Designing a minibinder against a Bacillus DUF1878 family protein

The target is a DUF1878 family protein from Bacillus, with this sequence: METIEKRIERLEYYQKLMLELVDLESWPLHHLVMKRKLSEEEVEELFYLCEELTVEYKNQKAEGFVGFTPLLQDFIGRLNEKLSPLETIEALHKEQLYQPLMLILKHTIIEQHSKSS

The binder starts as: MSIIKKEIRALRALLRKVGRFFRRIVTGVQKFLKESGLFTSEEIEEIVNKLSKFANSIYKSFRRGVRKIIKKLKKKEEEEEEEE

A model of the two together, with the target as the first chain:
């Protein structure tokens, strides 16, 4: 019978082996999840938010909106406080997740910084 | 057992609904201003940005309160598991 401590040690060793095989630079969202210690539930909430805002972006775009500050502010306000908005947007974009939304959110951030300077 | 977990799930769904409610108010104002024809795109963005930041402040305060309740519920769940 394997003890709980021995099982944890074996699983940690397997994790080390798997991380050596993976280029985490190519998987910045996965790396961010592990670095910030997000639970599975917290990751599901992030994806739920992104899915909701993706639908809303498509609806607003179809209605002829050209400014998407409410979407950006909703993302920033509802994002898990463990996560930085810009870092998260870039991680999602690089892993090709929610790209239309991530691109418009990043564009909106850049516009706001241009105006404040 | 699952009663506490159901309560936590309901509180998280409430946070989603409140967040969505504030966003819909802000986008409704944005749409109204655009259709009025009385404001430039720059003026609309300024108004909407200020309204969005105000709404975010209220939401974050509400979320902080709800998260305190969730933390207490998780602690109560742990205590009930130890007694059993």
């Amino acid at each position: 019978m394997e003890t709980i401590e021995k099982r944890i040690e074996r699983l940690e060793y397997y994790q080390k082996l798997m991380l050596e095989l993976v280029d985490l630079e190519s998987w910045p969202l996965h790396h961010l999840v592990m670095k910030r210690k997000l639970s599975e539930e917290e990751v599901e909430e992030l994806f739920y938010l992104c899915e909701e805002l993706t639908v809303e972006y498509k609806n607003q775009k179809a209605e002829g909106f050209v400014g998407f500050t409410p979407l950006l502010q909703d993302f920033i306000g509802r994002l898990n406080e463990k996560l930085s908005p810009l870092e998260t947007i870039e991680a999602l974009h690089k892993e090709q997740l929610y790209q239309p939304l991530m691109l418009i959110l990043k564009h909106t951030i850049i516009e706001q910084h241009s105006k404040s300077s | 057992m699952s009663i506490i977990k159901k309560e936590i799930r309901a509180l998280r769904a409430l946070l989603r609904k409140v967040g969505r409610f504030f966003r819909r108010i802000v986008t409704g104002v944005q749409k109204f201003l655009k259709e009025s024809g009385l404001f430039t795109s720059e003026e609309i963005e300024e108004i909407v940005n200020k309204l969005s930041k105000f709404a975010n402040s209220i939401y974050k305060s509400f979320r902080r309160g709800v998260r305190k309740i969730i933390k207490k519920l998780k602690k109560k769940e742990e205590e009930e598991e130890e007694e059993e």

Every structure and binding outcome here is a computer prediction, and none is measured in an experiment.

Would p.Arg16Tyr with p.Gln30Asn count as affinity maturation? No, predicted affinity falls far below that of the starting design, our reference. In the binder's first helix, Arg16 forms a salt bridge with target Glu45 and rests against Tyr48, while Gln30 touches target Phe65. Tyrosine gives up the charge and asparagine has less reach, so either could be responsible. The variant has no reliable pose, and the reference stays.

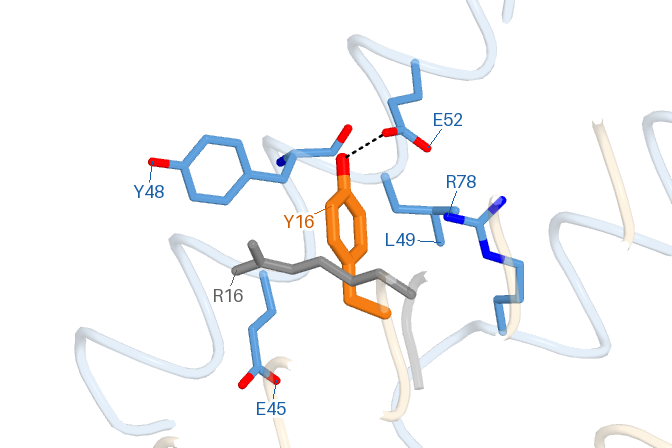
The p.Arg16Tyr change near target Glu45 and Tyr48, with the old side chain in gray, the new one in orange and target residues in blue. Each close-up shows one of several predicted models, with close polar atoms joined by dashes; the description keeps to bonds found in a majority of the models.

How does p.Gly19Gln with p.Arg23Phe fare against the reference? It fares far worse in the prediction, with no dependable pose. Binder Gly19 only grazes target Asp74 and Arg78, while binder Arg23 makes salt bridges with target Glu52, Glu56 and Asp74. Glutamine might crowd a spot that had no side chain, and phenylalanine cannot form those bridges, but this trial cannot separate the two effects.

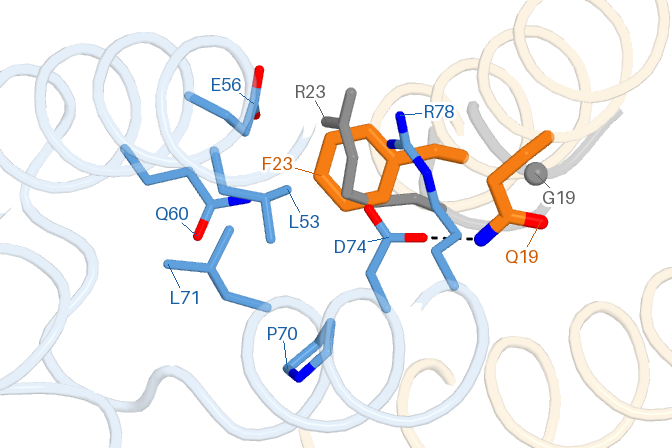
The p.Gly19Gln and p.Arg23Phe changes near target Glu56, Asp74 and Arg78.

What does p.Glu45Trp do to binding? The effect is unfavourable: modelled binding suffers. Binder Glu45, in the second helix, lies against target Gly67 and hydrogen-bonds to Thr69. The variant cannot be placed with confidence, but a bulky ring is plausibly a poor substitute for a hydrogen-bond acceptor beside this target loop.

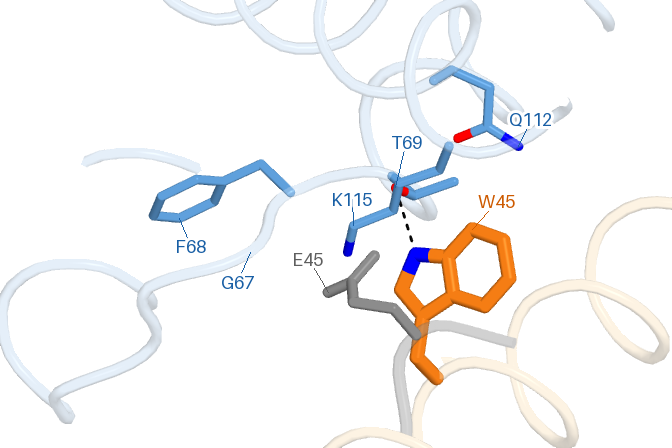
The p.Glu45Trp change near target Gly67, Phe68 and Thr69.

Is the variant with p.Arg23Gln and p.Tyr59Thr a stronger binder? No, it is predicted to be much weaker, and its pose is uncertain. Glutamine removes the charge that binder Arg23 offers to the target's acidic patch. Threonine removes the ring that binder Tyr59, in the second helix, lays against target Arg78. Either loss might matter, and neither change is kept.

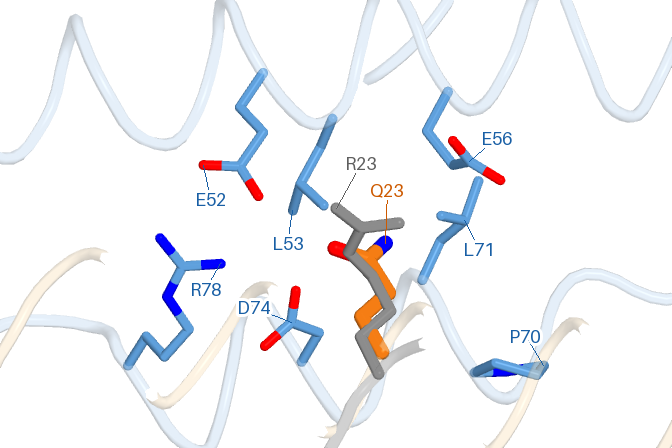
The p.Arg23Gln change, laid onto the reference pose, near target Glu52, Glu56 and Asp74.

Does p.Glu45Asp strengthen, weaken or preserve binding? It strengthens it greatly, by the computed estimate. Binder Asp45 keeps the hydrogen bond to target Thr69 and gains a salt bridge with Lys115, though it no longer packs against Gly67. Elsewhere, binder Thr27, Asn49 and Arg63 pick up contacts with target Phe65, Gln73 and Glu81, respectively, while binder Lys34 loses a hydrogen bond to the target backbone. The charge is the same, so the shorter side chain probably positions it better. This variant becomes the reference.

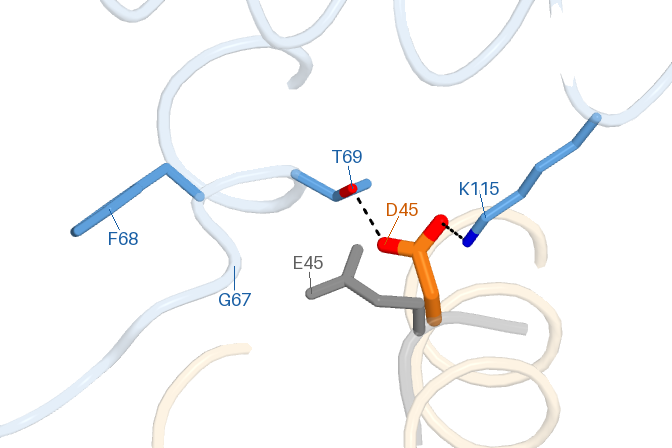
The p.Glu45Asp change near target Gly67, Thr69 and Lys115.

With p.Val48Tyr and p.Asn49Gln, is binding increased, decreased or unchanged? It is sharply decreased in the prediction. In the reference, binder Val48 sits against target Pro70, and binder Asn49 touches target Thr69 and hydrogen-bonds to Gln73. Both replacements are larger and may crowd the start of this target helix, although there is no trustworthy pose to confirm that.

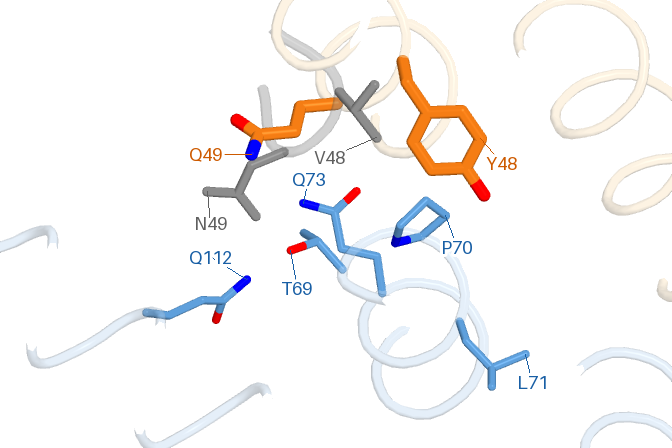
The p.Val48Tyr and p.Asn49Gln changes near target Thr69, Pro70 and Gln73.

Would p.Arg23Tyr with p.Ser52Tyr mature affinity? No, the pair is expected to erode it severely. One tyrosine replaces the binder arginine that bridges the target's acidic patch, and the other replaces a small serine tucked against target Gln73. Two large rings may be more than this region can hold, but no convincing pose emerges to show which is at fault.

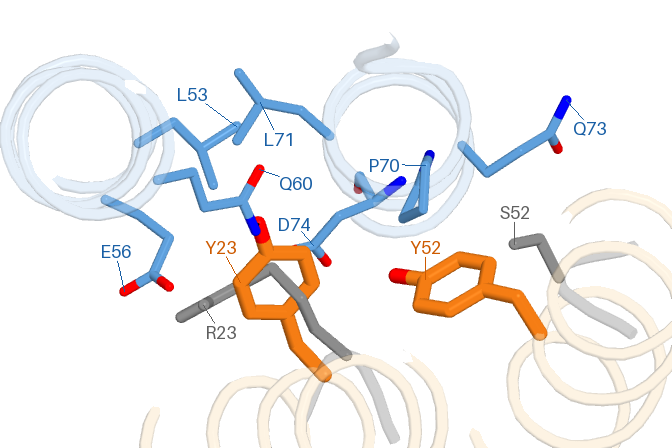
The p.Arg23Tyr and p.Ser52Tyr changes near target Glu56, Gln73 and Asp74.

How does p.Thr27Lys with p.Asn49Leu compare with the reference? Its predicted binding is worse. Like the threonine before it, binder Lys27 touches target Phe65, and it adds packing on Gln60 and salt bridges to Glu56 and Glu63. Binder Leu49 lies against target Thr69 and Gln73 but cannot make asparagine's hydrogen bond. Binder Gln30 and Lys34 also lose hydrogen bonds to the backbone of the target loop. The new salt bridges apparently do not make up for what is lost.

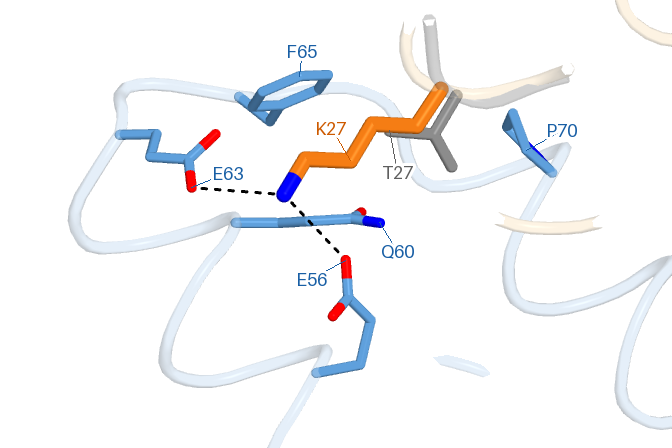
The p.Thr27Lys change near target Glu56, Gln60, Glu63 and Phe65.

What effect does p.Arg16Met have? A strongly unfavourable one on modelled binding. Binder Met16 still packs against target Tyr48, but the salt bridge to target Glu45 is gone. Binder Arg12 takes up that pairing, while contacts farther along the first helix, with target Leu53, Phe65 and Gly67, fall away. Because this is a single change, it suggests that position 16 needs arginine's charged tip as well as its long stem.

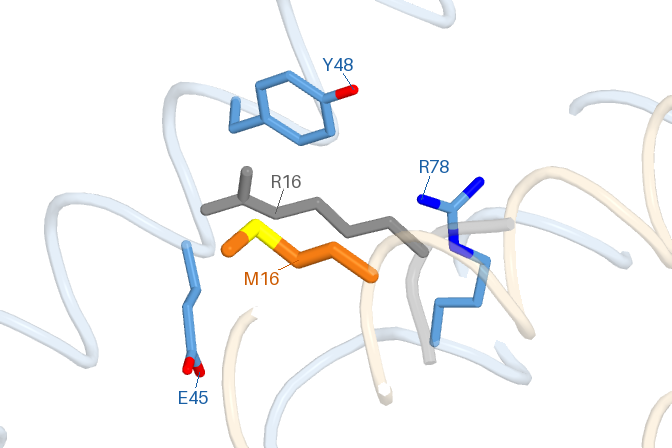
The p.Arg16Met change near target Glu45 and Tyr48.

Do p.Arg20Ser and p.Val48Ser make a stronger binder? No, the variant is predicted to bind about as well. Binder Ser20 trades arginine's salt bridge with target Glu52 and hydrogen bond to Tyr48 for a hydrogen bond to Glu52. Binder Ser48 still touches target Pro70. Nearby, binder Thr27 gains a hydrogen bond to target Glu56, and binder Arg23 loses its bridge to Asp74. Both positions seem to tolerate a small side chain, but the reference stays.

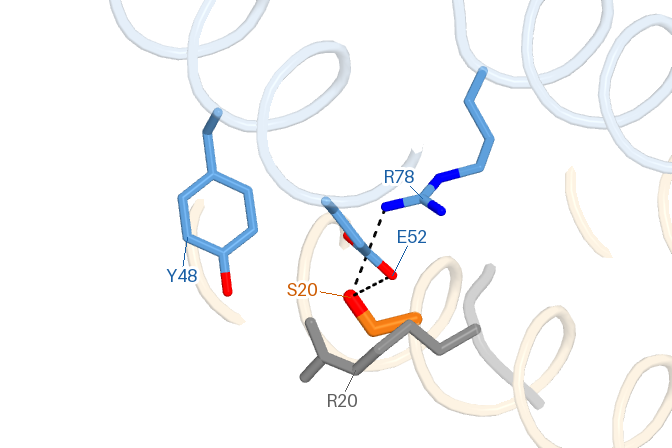
The p.Arg20Ser change near target Tyr48 and Glu52.

What is the best estimate for p.Lys31Ile with p.Tyr59Trp? The pair is predicted to weaken binding greatly, and the pose is unreliable. Binder Lys31 only brushes target Glu63 and Phe65, whereas binder Tyr59 rests on target Gly77 and Arg78. Tryptophan may fit poorly there, or isoleucine may remove a useful charge near the glutamate.

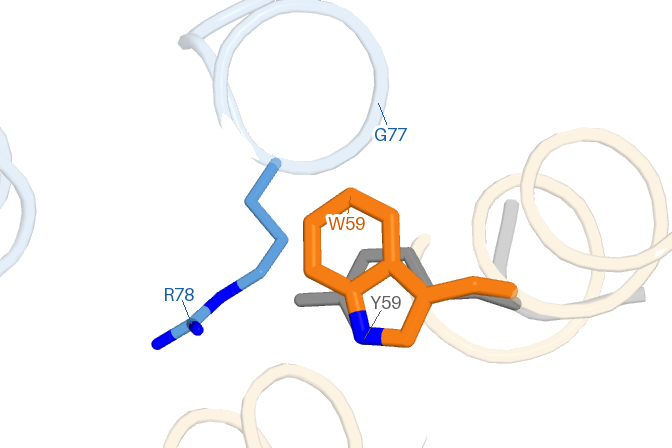
The p.Tyr59Trp change, laid onto the reference pose, near target Gly77 and Arg78.

Does binding rise, fall or hold with p.Gly19Ala and p.Glu42Phe? It falls steeply in the prediction. Binder Ala19 now presses against target Arg78, which glycine hardly reached. Binder Phe42, like the glutamate it replaces, makes only glancing contact with target Lys115. Binder Arg23 and Thr27 lose their packing on target Leu53 and Phe65. Even a methyl group at position 19 might shift the helix, or the lost negative charge near Lys115 might matter, but the contacts do not clearly explain so large a drop.

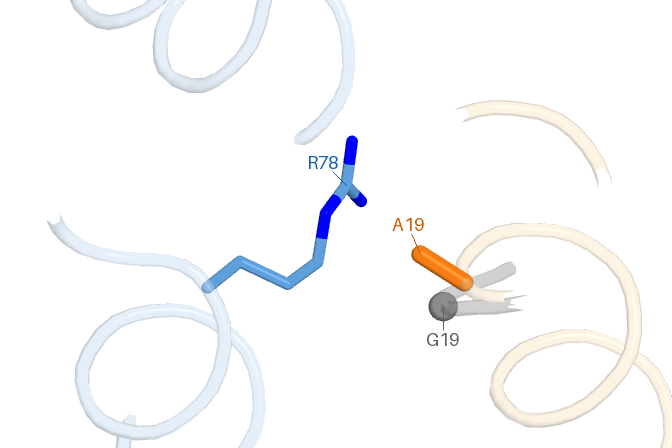
The p.Gly19Ala change beside target Arg78.

Would p.Arg23Phe with p.Val48Gly be an affinity-maturing pair? Yes, it improves predicted affinity. Binder Phe23 gives up arginine's salt bridges and packs against target Glu56, Pro70, Leu71 and Asp74, while Gly48 is left barely in reach of Pro70. Binder Arg24 now pairs with target Glu56, though binder Arg12 loses its bridge to Glu41. The ring may suit the nonpolar surface between the target's acids, and it avoids placing a positive charge near target Arg78. The earlier p.Arg23Phe variant had Gln19, Glu45 and Val48 in the binder, so context evidently matters. Both changes enter the reference.

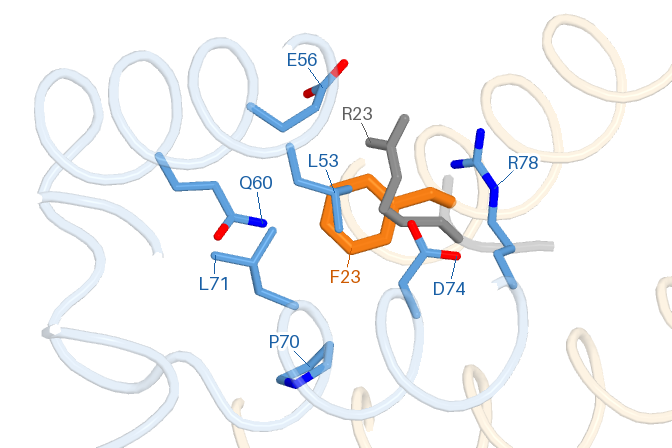
The p.Arg23Phe change near target Glu56, Pro70, Leu71 and Asp74.

How does p.Arg16Gln with p.Asp45Gln fare? Far worse, by the prediction. Binder Gln16 stays against target Tyr48 but loses the salt bridge to target Glu45. Binder Gln45 still touches target Gly67 and hydrogen-bonds to Thr69, but lacks the bonds that Asp45 now makes to the backbone of Phe68 and Thr69. Both losses fit the earlier single changes at these positions, though their shares here are unknown.

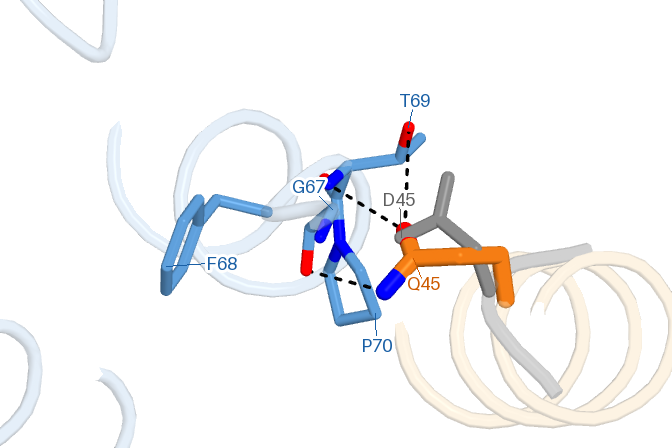
The p.Asp45Gln change near target Gly67, Phe68 and Thr69.

What is the effect of p.Thr27Trp with p.Ser52Gln? It is favourable: computed binding improves. Binder Thr27 has only slight contact with target Gln60, whereas Trp27 spreads across Asn59, Gln60, Glu63 and Phe65. Binder Gln52 keeps serine's contacts with target Pro70 and Gln73 and also reaches Asp74. Binder Phe23 exchanges target Pro70 for Gln60, and binder Lys31 settles against Phe65. Broader packing is the likely benefit, though neither change is tested alone. This variant becomes the reference.

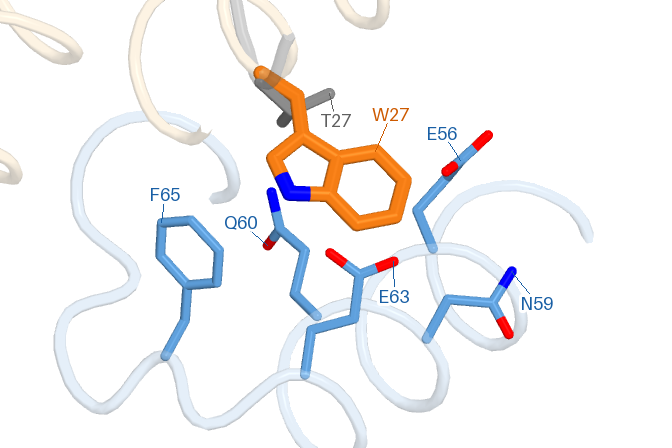
The p.Thr27Trp change near target Asn59, Gln60, Glu63 and Phe65.

Is the variant with p.Phe23Leu and p.Trp27Val stronger? No, its expected binding is about the same. Binder Leu23 keeps only target Glu56 and Asp74, and Val27 keeps only Gln60. Binder Gln52 gains a hydrogen bond to target Asp74, while binder Arg24 loses its salt bridge. The contacts do not explain why so much lost packing costs so little, but the result suggests that the rings are not essential. The reference is retained.

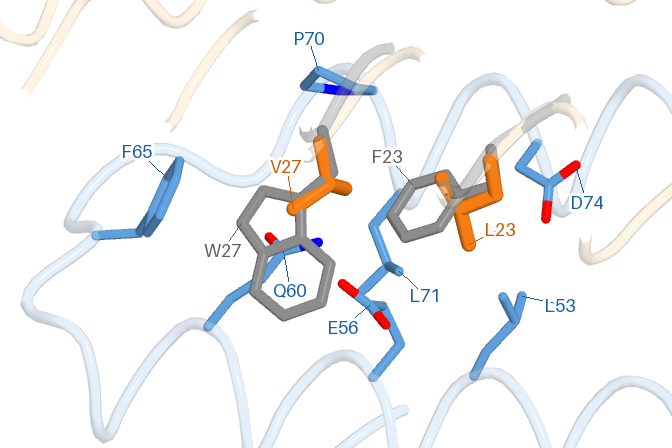
The p.Phe23Leu and p.Trp27Val changes near target Glu56, Gln60, Phe65 and Asp74.

Do p.Asn49Glu and p.Lys53Arg strengthen, weaken or preserve binding? They roughly preserve it, by the computed estimate. Binder Glu49 remains against target Thr69 and adds a hydrogen bond to Gln112, while binder Arg53 touches target Gln73 just as lysine does. The new bond may be too exposed to water to add much, and neither change is carried forward.

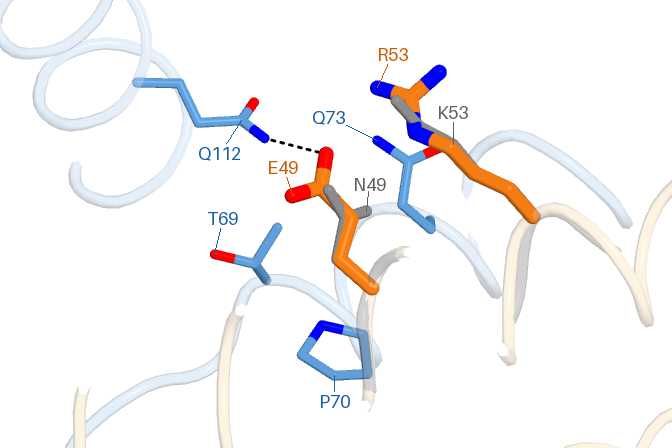
The p.Asn49Glu and p.Lys53Arg changes near target Thr69, Gln73 and Gln112.

The best design overall carries p.Arg23Phe, p.Thr27Trp, p.Glu45Asp, p.Val48Gly and p.Ser52Gln. It has a confidently modelled interface and is predicted to bind far better than the starting design. Its sequence is: MSIIKKEIRALRALLRKVGRFFFRIVWGVQKFLKESGLFTSEEIDEIGNKLQKFANSIYKSFRRGVRKIIKKLKKKEEEEEEEE

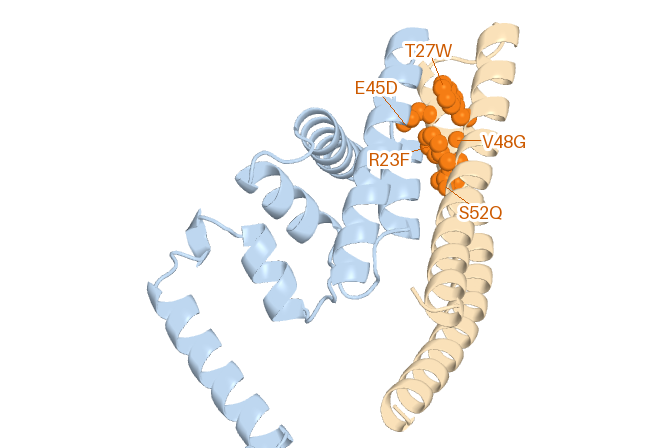
The whole final complex, with the target in pale blue, the binder in pale orange and the side chains that differ from the start as orange spheres.

The predictions favour a binder with two charged anchors, each supported by a single change. One is arginine at position 16, pairing with target Glu45 and lying on Tyr48. The other is a short acid, aspartate, at position 45, bonding to the target around Phe68 and Thr69. Methionine at the first and tryptophan or glutamate at the second are all predicted to bind less well.

Between the anchors, the predictions favour nonpolar packing from binder positions 23 and 27 against target Glu56, Gln60, Phe65 and Leu71. Phenylalanine and tryptophan serve, and leucine with valine does about as well. A small residue at binder position 48 and glutamine at 52 suit the surface around target Pro70 and Gln73, while positions 20, 49 and 53 allow some polar variation. Binder Arg63 and Arg67 pair with target Glu81, though neither is varied.

With less certainty, because the evidence comes from paired changes, the predictions favour keeping binder Gly19 and Tyr59 beside target Arg78 and Glu42 near target Lys115, and avoiding tyrosine at binder positions 48 and 52. An extra salt bridge or hydrogen bond is no guarantee of better predicted binding to this target.